Designing a nanobody against an archaeal winged helix-turn-helix regulator

A tyrosine on one helix of the target, a winged helix-turn-helix transcriptional regulator from Thermoprotei, offers a binder both an aromatic face to rest against and a hydroxyl for hydrogen bonding. The binder examined here is a nanobody of 112 residues. Because all structures and binding effects described are model predictions, experiments might show something different.

Target sequence: MTNIHVIPTVNISKKSYQTKFNMPRRQTDKVFERKEQIIEFLKKYGELTTSRLIQLTGLSHSQIFYVLKLLEKENIIKEVKRGKIAYWKLVEAKEA

Starting nanobody: EVQLVESGGGLVQAGGSLRLSCVASGIIEDDDIMAWYRQPPGNERDWVATIHNGDTMYADSVKGRFTVSRDNAKNTLYLQMNSLEPEDTATYYCWDFDDDIWGQGTLVTVSS

Numbering runs sequentially along each chain and follows no antibody scheme. The tyrosine is the target's Y66, and in the starting design it meets the binder's I33 in CDR1, T50 and M57 in CDR2, and F97 in CDR3. The binder's W95, D100 and framework W102 cover the target around S60, S62 and Q63, while framework W47 lies against the target's F65 and K69. Each variant introduces one binder mutation into the running best and is compared with it.

Consider D31E, which is predicted to leave binding about the same. In CDR1, the aspartate hydrogen-bonds to the target's T28, whereas the longer glutamate only grazes R26 and T28. That bond appears dispensable at this stage, and the starting design remains the running best.

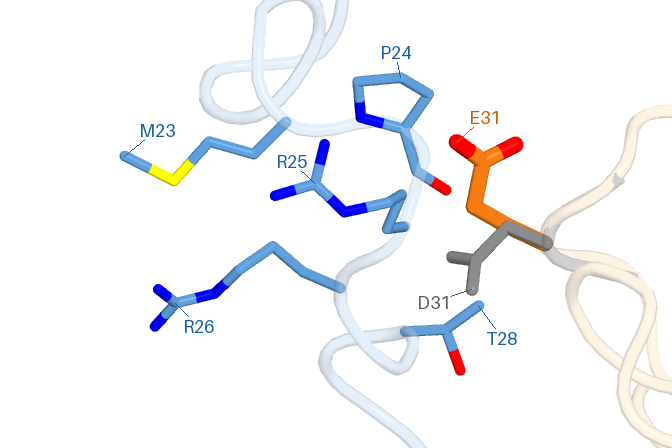
D31E near the target's R26 and T28, with the old binder overlaid on the new pose, the old side chain in gray, the new in orange and target residues in blue. Each close-up shows one of several predicted models, with close polar atoms joined by dashes; only those that persist from model to model count as bonds in the text.

The D98N variant shows improved predicted binding. The CDR3 aspartate makes only glancing contact with the target's K30 and Q63, but asparagine hydrogen-bonds to Q27 and K30 and rests against Q27. The binder's D31 also gains contacts with the target's R26 and Q27. An amide can both donate and accept hydrogen bonds, though the gain may owe as much to this wider settling of the loops. D98N is carried forward.

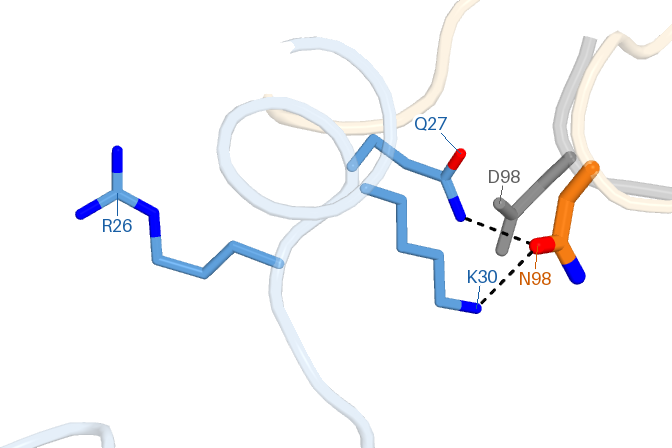
D98N with the target's R26, Q27 and K30.

With H52Q, modelled binding is essentially unaffected. Glutamine preserves the CDR2 histidine's hydrogen bonds to the target's T28 and Y66, but not its packing against T28. Meanwhile, the binder's D32 gains a hydrogen bond to the target's Q27 as N98 loses one. The exchange seems even, and histidine stays.

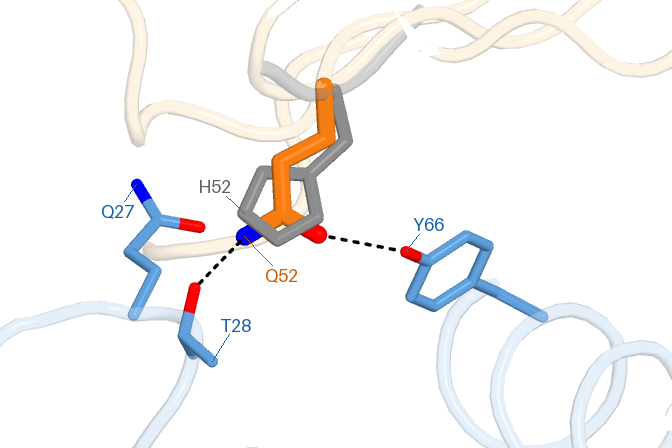
H52Q with the target's Q27, T28 and Y66.

According to the prediction, the H52R variant binds worse than the running best. Arginine keeps only the hydrogen bond to the target's T28, and the binder's D31 and M57 lose their packing against the target's R26 and L70, respectively. A long, positive side chain may be hard to accommodate on this lysine- and arginine-rich surface without disturbing its neighbours.

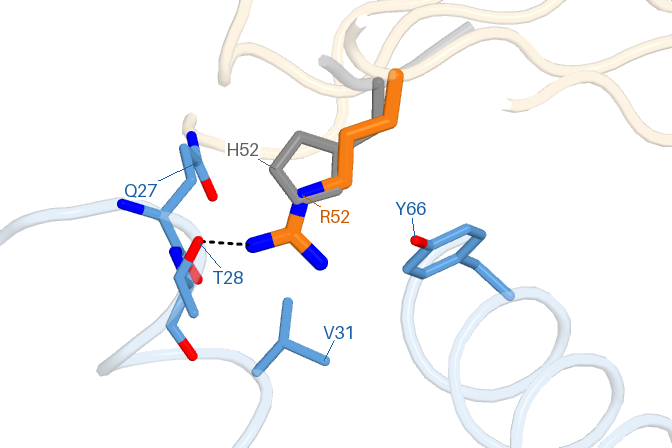
H52R with the target's Q27, T28, V31 and Y66.

Consider D55G, which is expected to weaken binding. Neither residue makes lasting contact with the target from this CDR2 position, so the contacts offer no explanation. Glycine may loosen the loop, or the lost negative charge may matter near a basic target. Aspartate is retained.

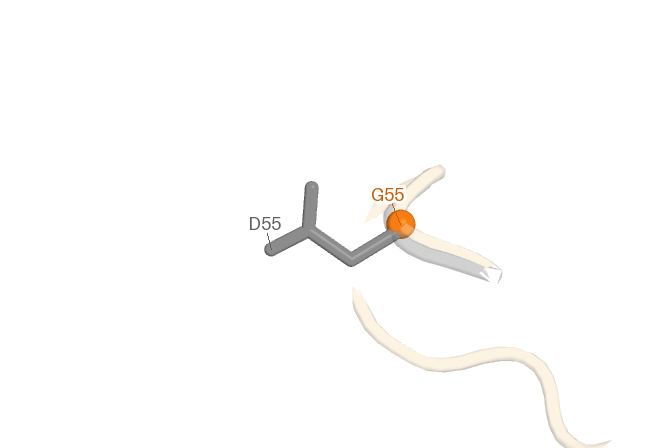
D55G, with the old binder overlaid on the new pose and no target residue near enough to draw.

The F97Y variant shows stronger computed binding. Both rings sit against the target's V31, Q63, Y66 and V67, and the CDR3 backbone hydrogen-bonds to Q63 in either case. The contacts therefore do not account for the gain, although tyrosine may suit a hydrophobic patch with polar surroundings. F97Y joins D98N in the running best.

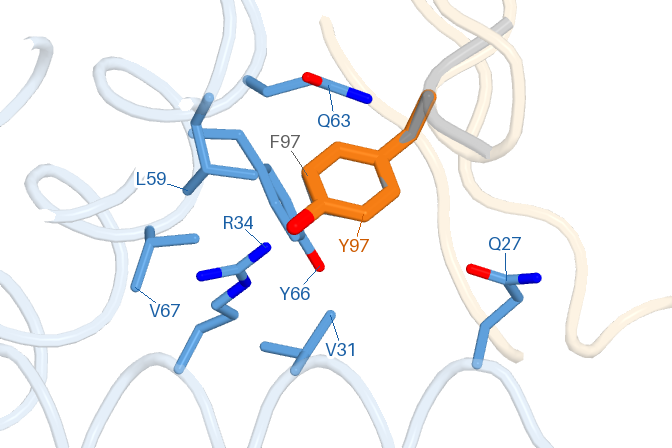
F97Y among the target's V31, R34, Q63, Y66 and V67.

On the matter of Y97A, predicted binding suffers. Alanine retains the backbone hydrogen bond to the target's Q63 but gives up all of the ring's packing. New contact between the binder's D100 and the target's S60 does not compensate, which suggests that the patch needs a large side chain to cover it.

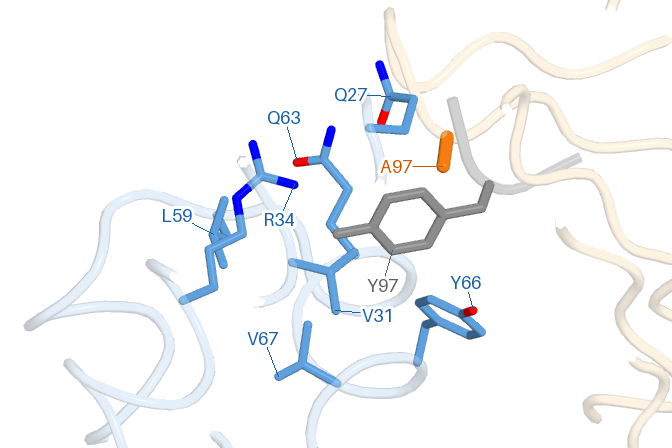
Y97A among the target's V31, Q63, Y66 and V67.

According to the prediction, the H52G variant binds much like the running best. Glycine gives up the histidine's contacts with the target's T28 and Y66, and the binder's D31 trades backbone hydrogen bonds and Q27 contact for packing on T28. In return, the binder's I33 backbone bonds to the target's Q27, and D55 forms a salt bridge with the target's K73. Position 52 seems to tolerate lost contacts better than it tolerates arginine. Histidine is kept.

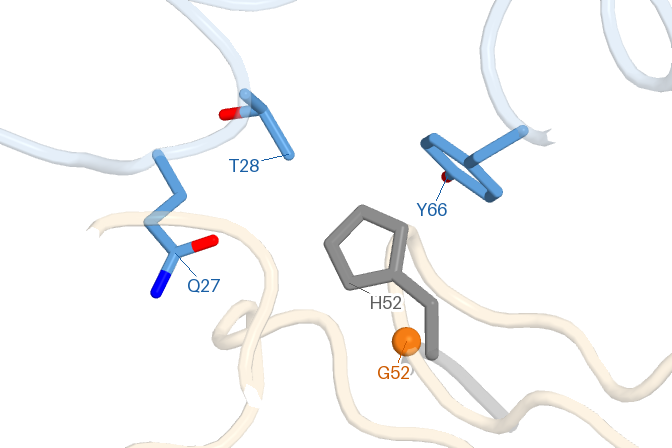
H52G with the target's Q27, T28 and Y66.

Consider I33N, which leaves predicted binding roughly level. Isoleucine in CDR1 rests on the target's Q27 and Y66, while asparagine rests on V31 and Y66 and hydrogen-bonds to the latter. The pose shifts: the binder's I51 backbone bonds to Y66 and H52 reaches the target's V31 and L70, but D31 loses its hold on R26 and the Q27 backbone. Gains and losses apparently cancel, and isoleucine remains.

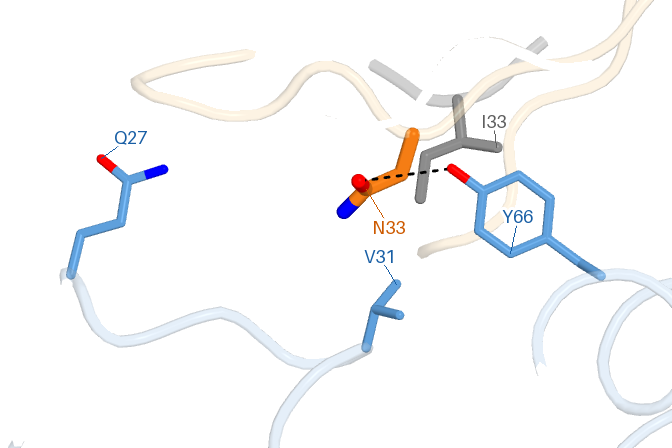
I33N with the target's Q27, V31 and Y66.

The N53L variant shows little change in modelled binding. The CDR2 asparagine hydrogen-bonds to the target's T28, which leucine merely brushes, and the binder's H52 loses its bond to the target's Y66. These polar contacts seem to contribute little, and the mutation is not adopted.

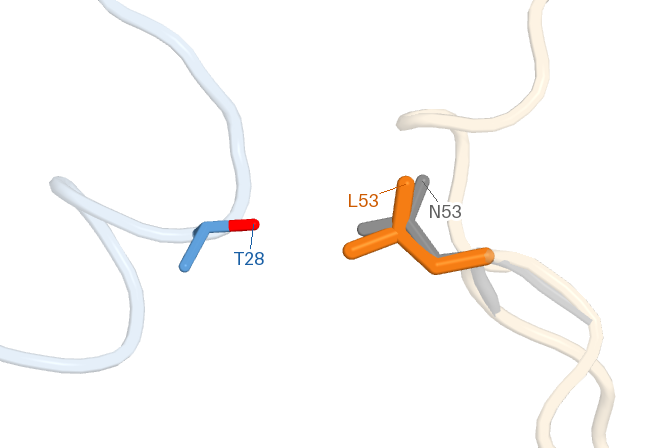
N53L beside the target's T28, with the old binder overlaid on the new pose.

With D32T, predicted binding improves. Like the aspartate, threonine makes only faint contact with the target's Q27, so the benefit is probably indirect. The neighbouring binder residue I33 gains a backbone hydrogen bond to Q27 while N98 loses its own, and the branched threonine may favor a better-fitting shape of CDR1. The running best now carries D32T, F97Y and D98N.

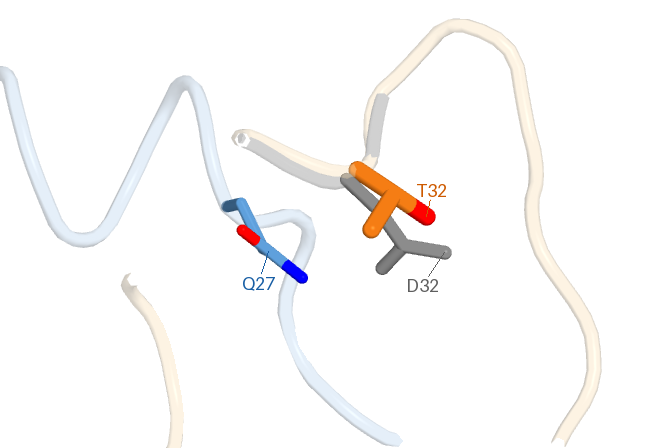
D32T beside the target's Q27.

According to the prediction, the N98D variant binds about as well as the running best. This reversion preserves packing against the target's Q27 and replaces the hydrogen bond to K30 with a salt bridge. Asparagine's earlier advantage thus seems to depend on context, since either small polar residue now engages both partners. Asparagine stays.

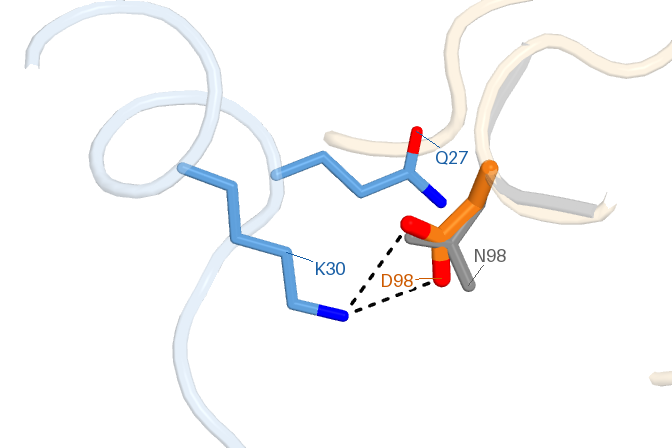
N98D with the target's Q27 and K30.

Consider W95Y, which is predicted to weaken binding greatly. The CDR3 tryptophan lies against the target's S62 and Q63, but with tyrosine the model cannot place the binder reliably, so no new contacts can be trusted. The broad indole may supply a fit that a single ring cannot.

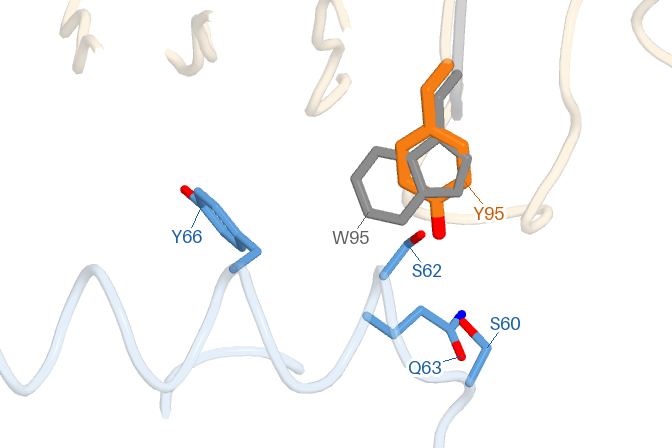
W95Y with the target's S60, S62, Q63 and Y66.

The W95F variant shows sharply reduced predicted binding. Again, no dependable arrangement replaces the one in which tryptophan covers the target's S62 and Q63. Phenylalanine has no hydroxyl, so the shared problem is probably the loss of the indole, which may support the binder's own loop as well as the interface. Tryptophan is retained.

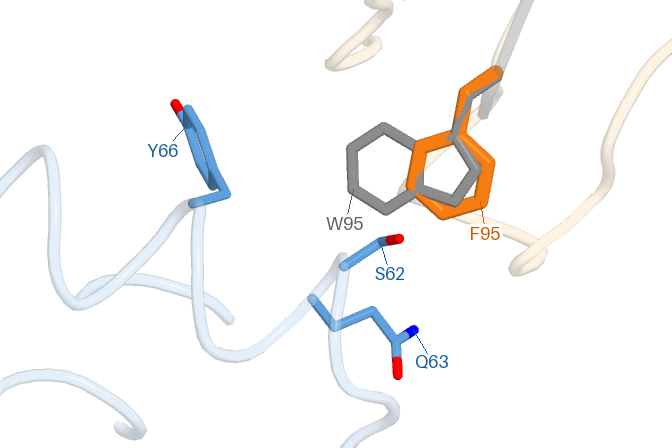
W95F overlaid on the earlier design's pose, with the target's S62, Q63 and Y66.

On the matter of N98W, computed binding declines. Tryptophan lies against the target's Q27 and K30 but loses the asparagine's hydrogen bond to K30. Since asparagine and aspartate can each engage that lysine's charged tip, the position appears to prefer a compact polar group to extra surface.

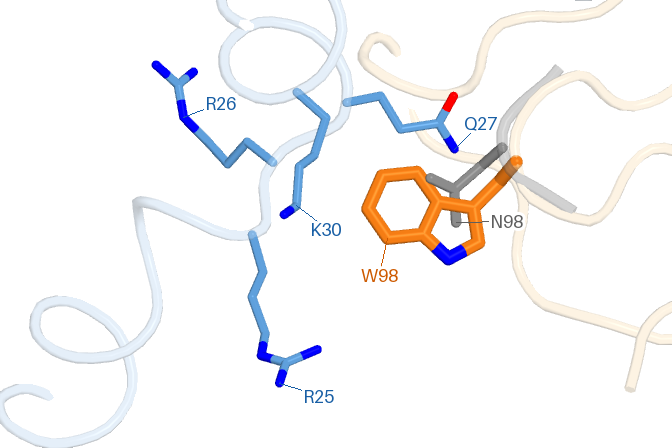
N98W with the target's R26, Q27 and K30.

According to the prediction, the T50L variant binds less well than the running best. Leucine touches the target's Y66 just as threonine does, but the binder's M57, also in CDR2, loses contact with the target's Y66, L70 and K73. The larger side chain probably crowds the methionine away from the helix, and threonine is kept.

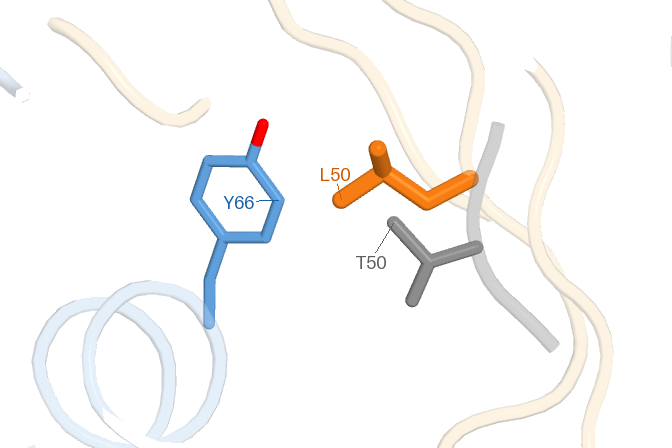
T50L against the target's Y66.

Consider D100Q, which is expected to reduce binding. Glutamine reproduces the CDR3 aspartate's hydrogen bond to the target's S60 and its packing against Q63, so the contacts leave the decline unexplained. Aspartate's short reach or negative charge may matter here, near the start of a target helix, where acidic groups are often favorable.

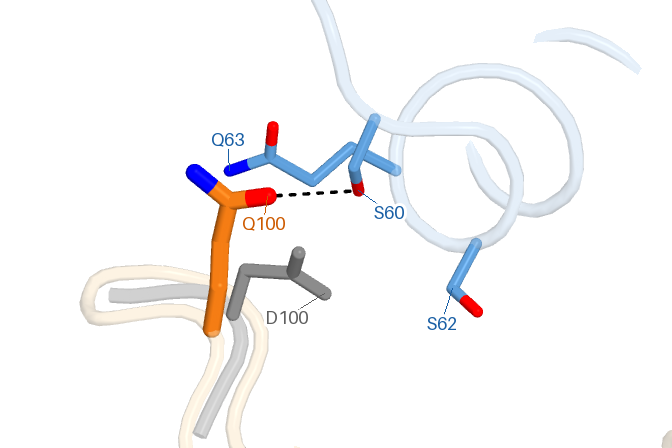
D100Q with the target's S60, S62 and Q63.

The D100H variant shows weaker modelled binding. Histidine keeps no stable contact with the target, the binder's N98 loses its bond to the target's K30, and W102 leaves the target's S62. Both replacements at position 100 are larger and lack the negative charge, so the two effects cannot be separated. Aspartate remains.

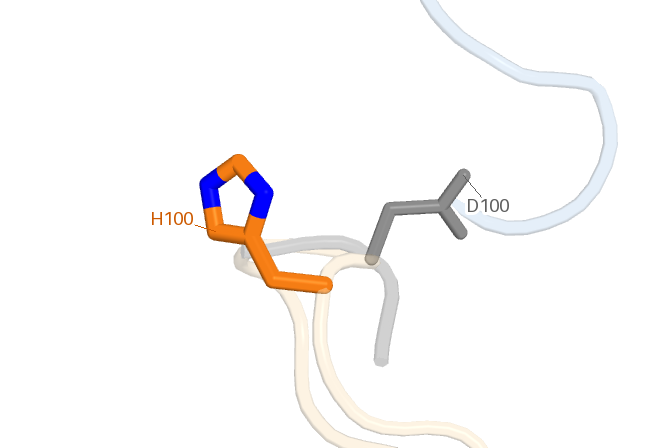
D100H, with the old binder overlaid on the new pose and no target residue within drawing range.

With Y97H, predicted binding falls steeply. Histidine keeps the contacts with the target's Q63 and Y66 and adds a hydrogen bond to R34, but it no longer reaches V31 and V67. The binder's N53 also loses its bond to the target's T28. As even alanine costs less, lost packing is unlikely to be the whole cause, and a polar ring may itself be unfavorable beside these valines.

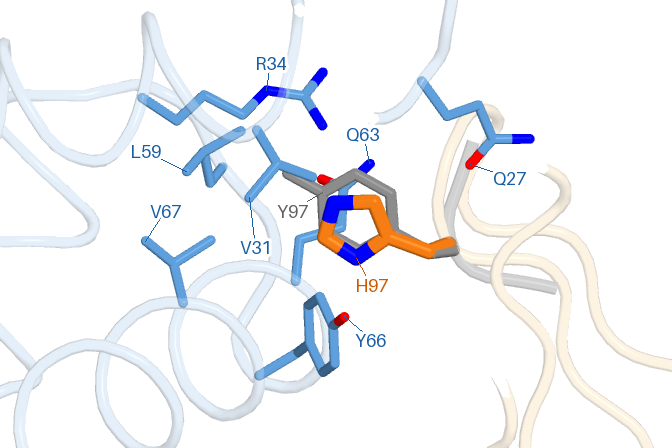
Y97H among the target's V31, R34, Q63, Y66 and V67.

The best design overall combines D32T, F97Y and D98N. It is predicted to bind far better than the starting nanobody, and its interface is modelled with confidence.

Final sequence: EVQLVESGGGLVQAGGSLRLSCVASGIIEDDTIMAWYRQPPGNERDWVATIHNGDTMYADSVKGRFTVSRDNAKNTLYLQMNSLEPEDTATYYCWDYNDDIWGQGTLVTVSS

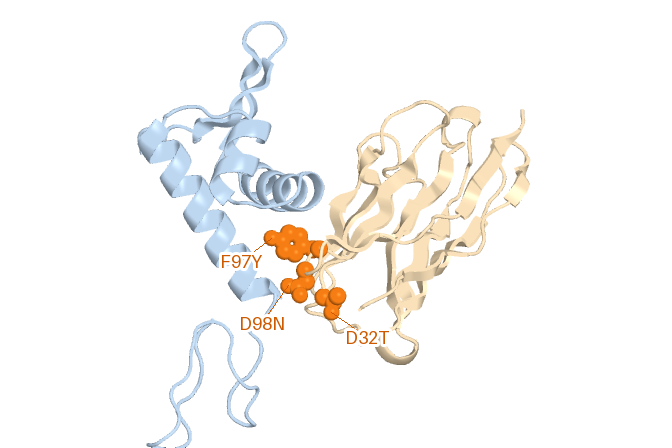
The final complex, with the target in pale blue, the binder in pale orange and the mutated side chains as orange spheres.

The predictions favor a binder anchored by aromatic residues in CDR3. Position 95 calls for tryptophan against the target's S62 and Q63, and position 97 for a large, mostly hydrophobic ring, preferably tyrosine, over V31, Q63, Y66 and V67. Beside them, the model prefers aspartate at 100, facing the target's S60, and asparagine or aspartate at 98, facing K30. In CDR2, a compact threonine at 50 appears to leave M57 room to lie along the target helix. Threonine at 32 and aspartate at 55 are also favored, probably for indirect reasons, while framework W47 and W102 contribute contacts whose importance is untested.

Binder positions 31, 33, 52 and 53 tolerate some substitution, and their individual hydrogen bonds seem to matter little. The changes to avoid, according to the predictions, are above all a smaller ring at 95 or histidine at 97, followed by alanine at 97, added bulk at 50, 98 or 100, arginine at 52 and glycine at 55.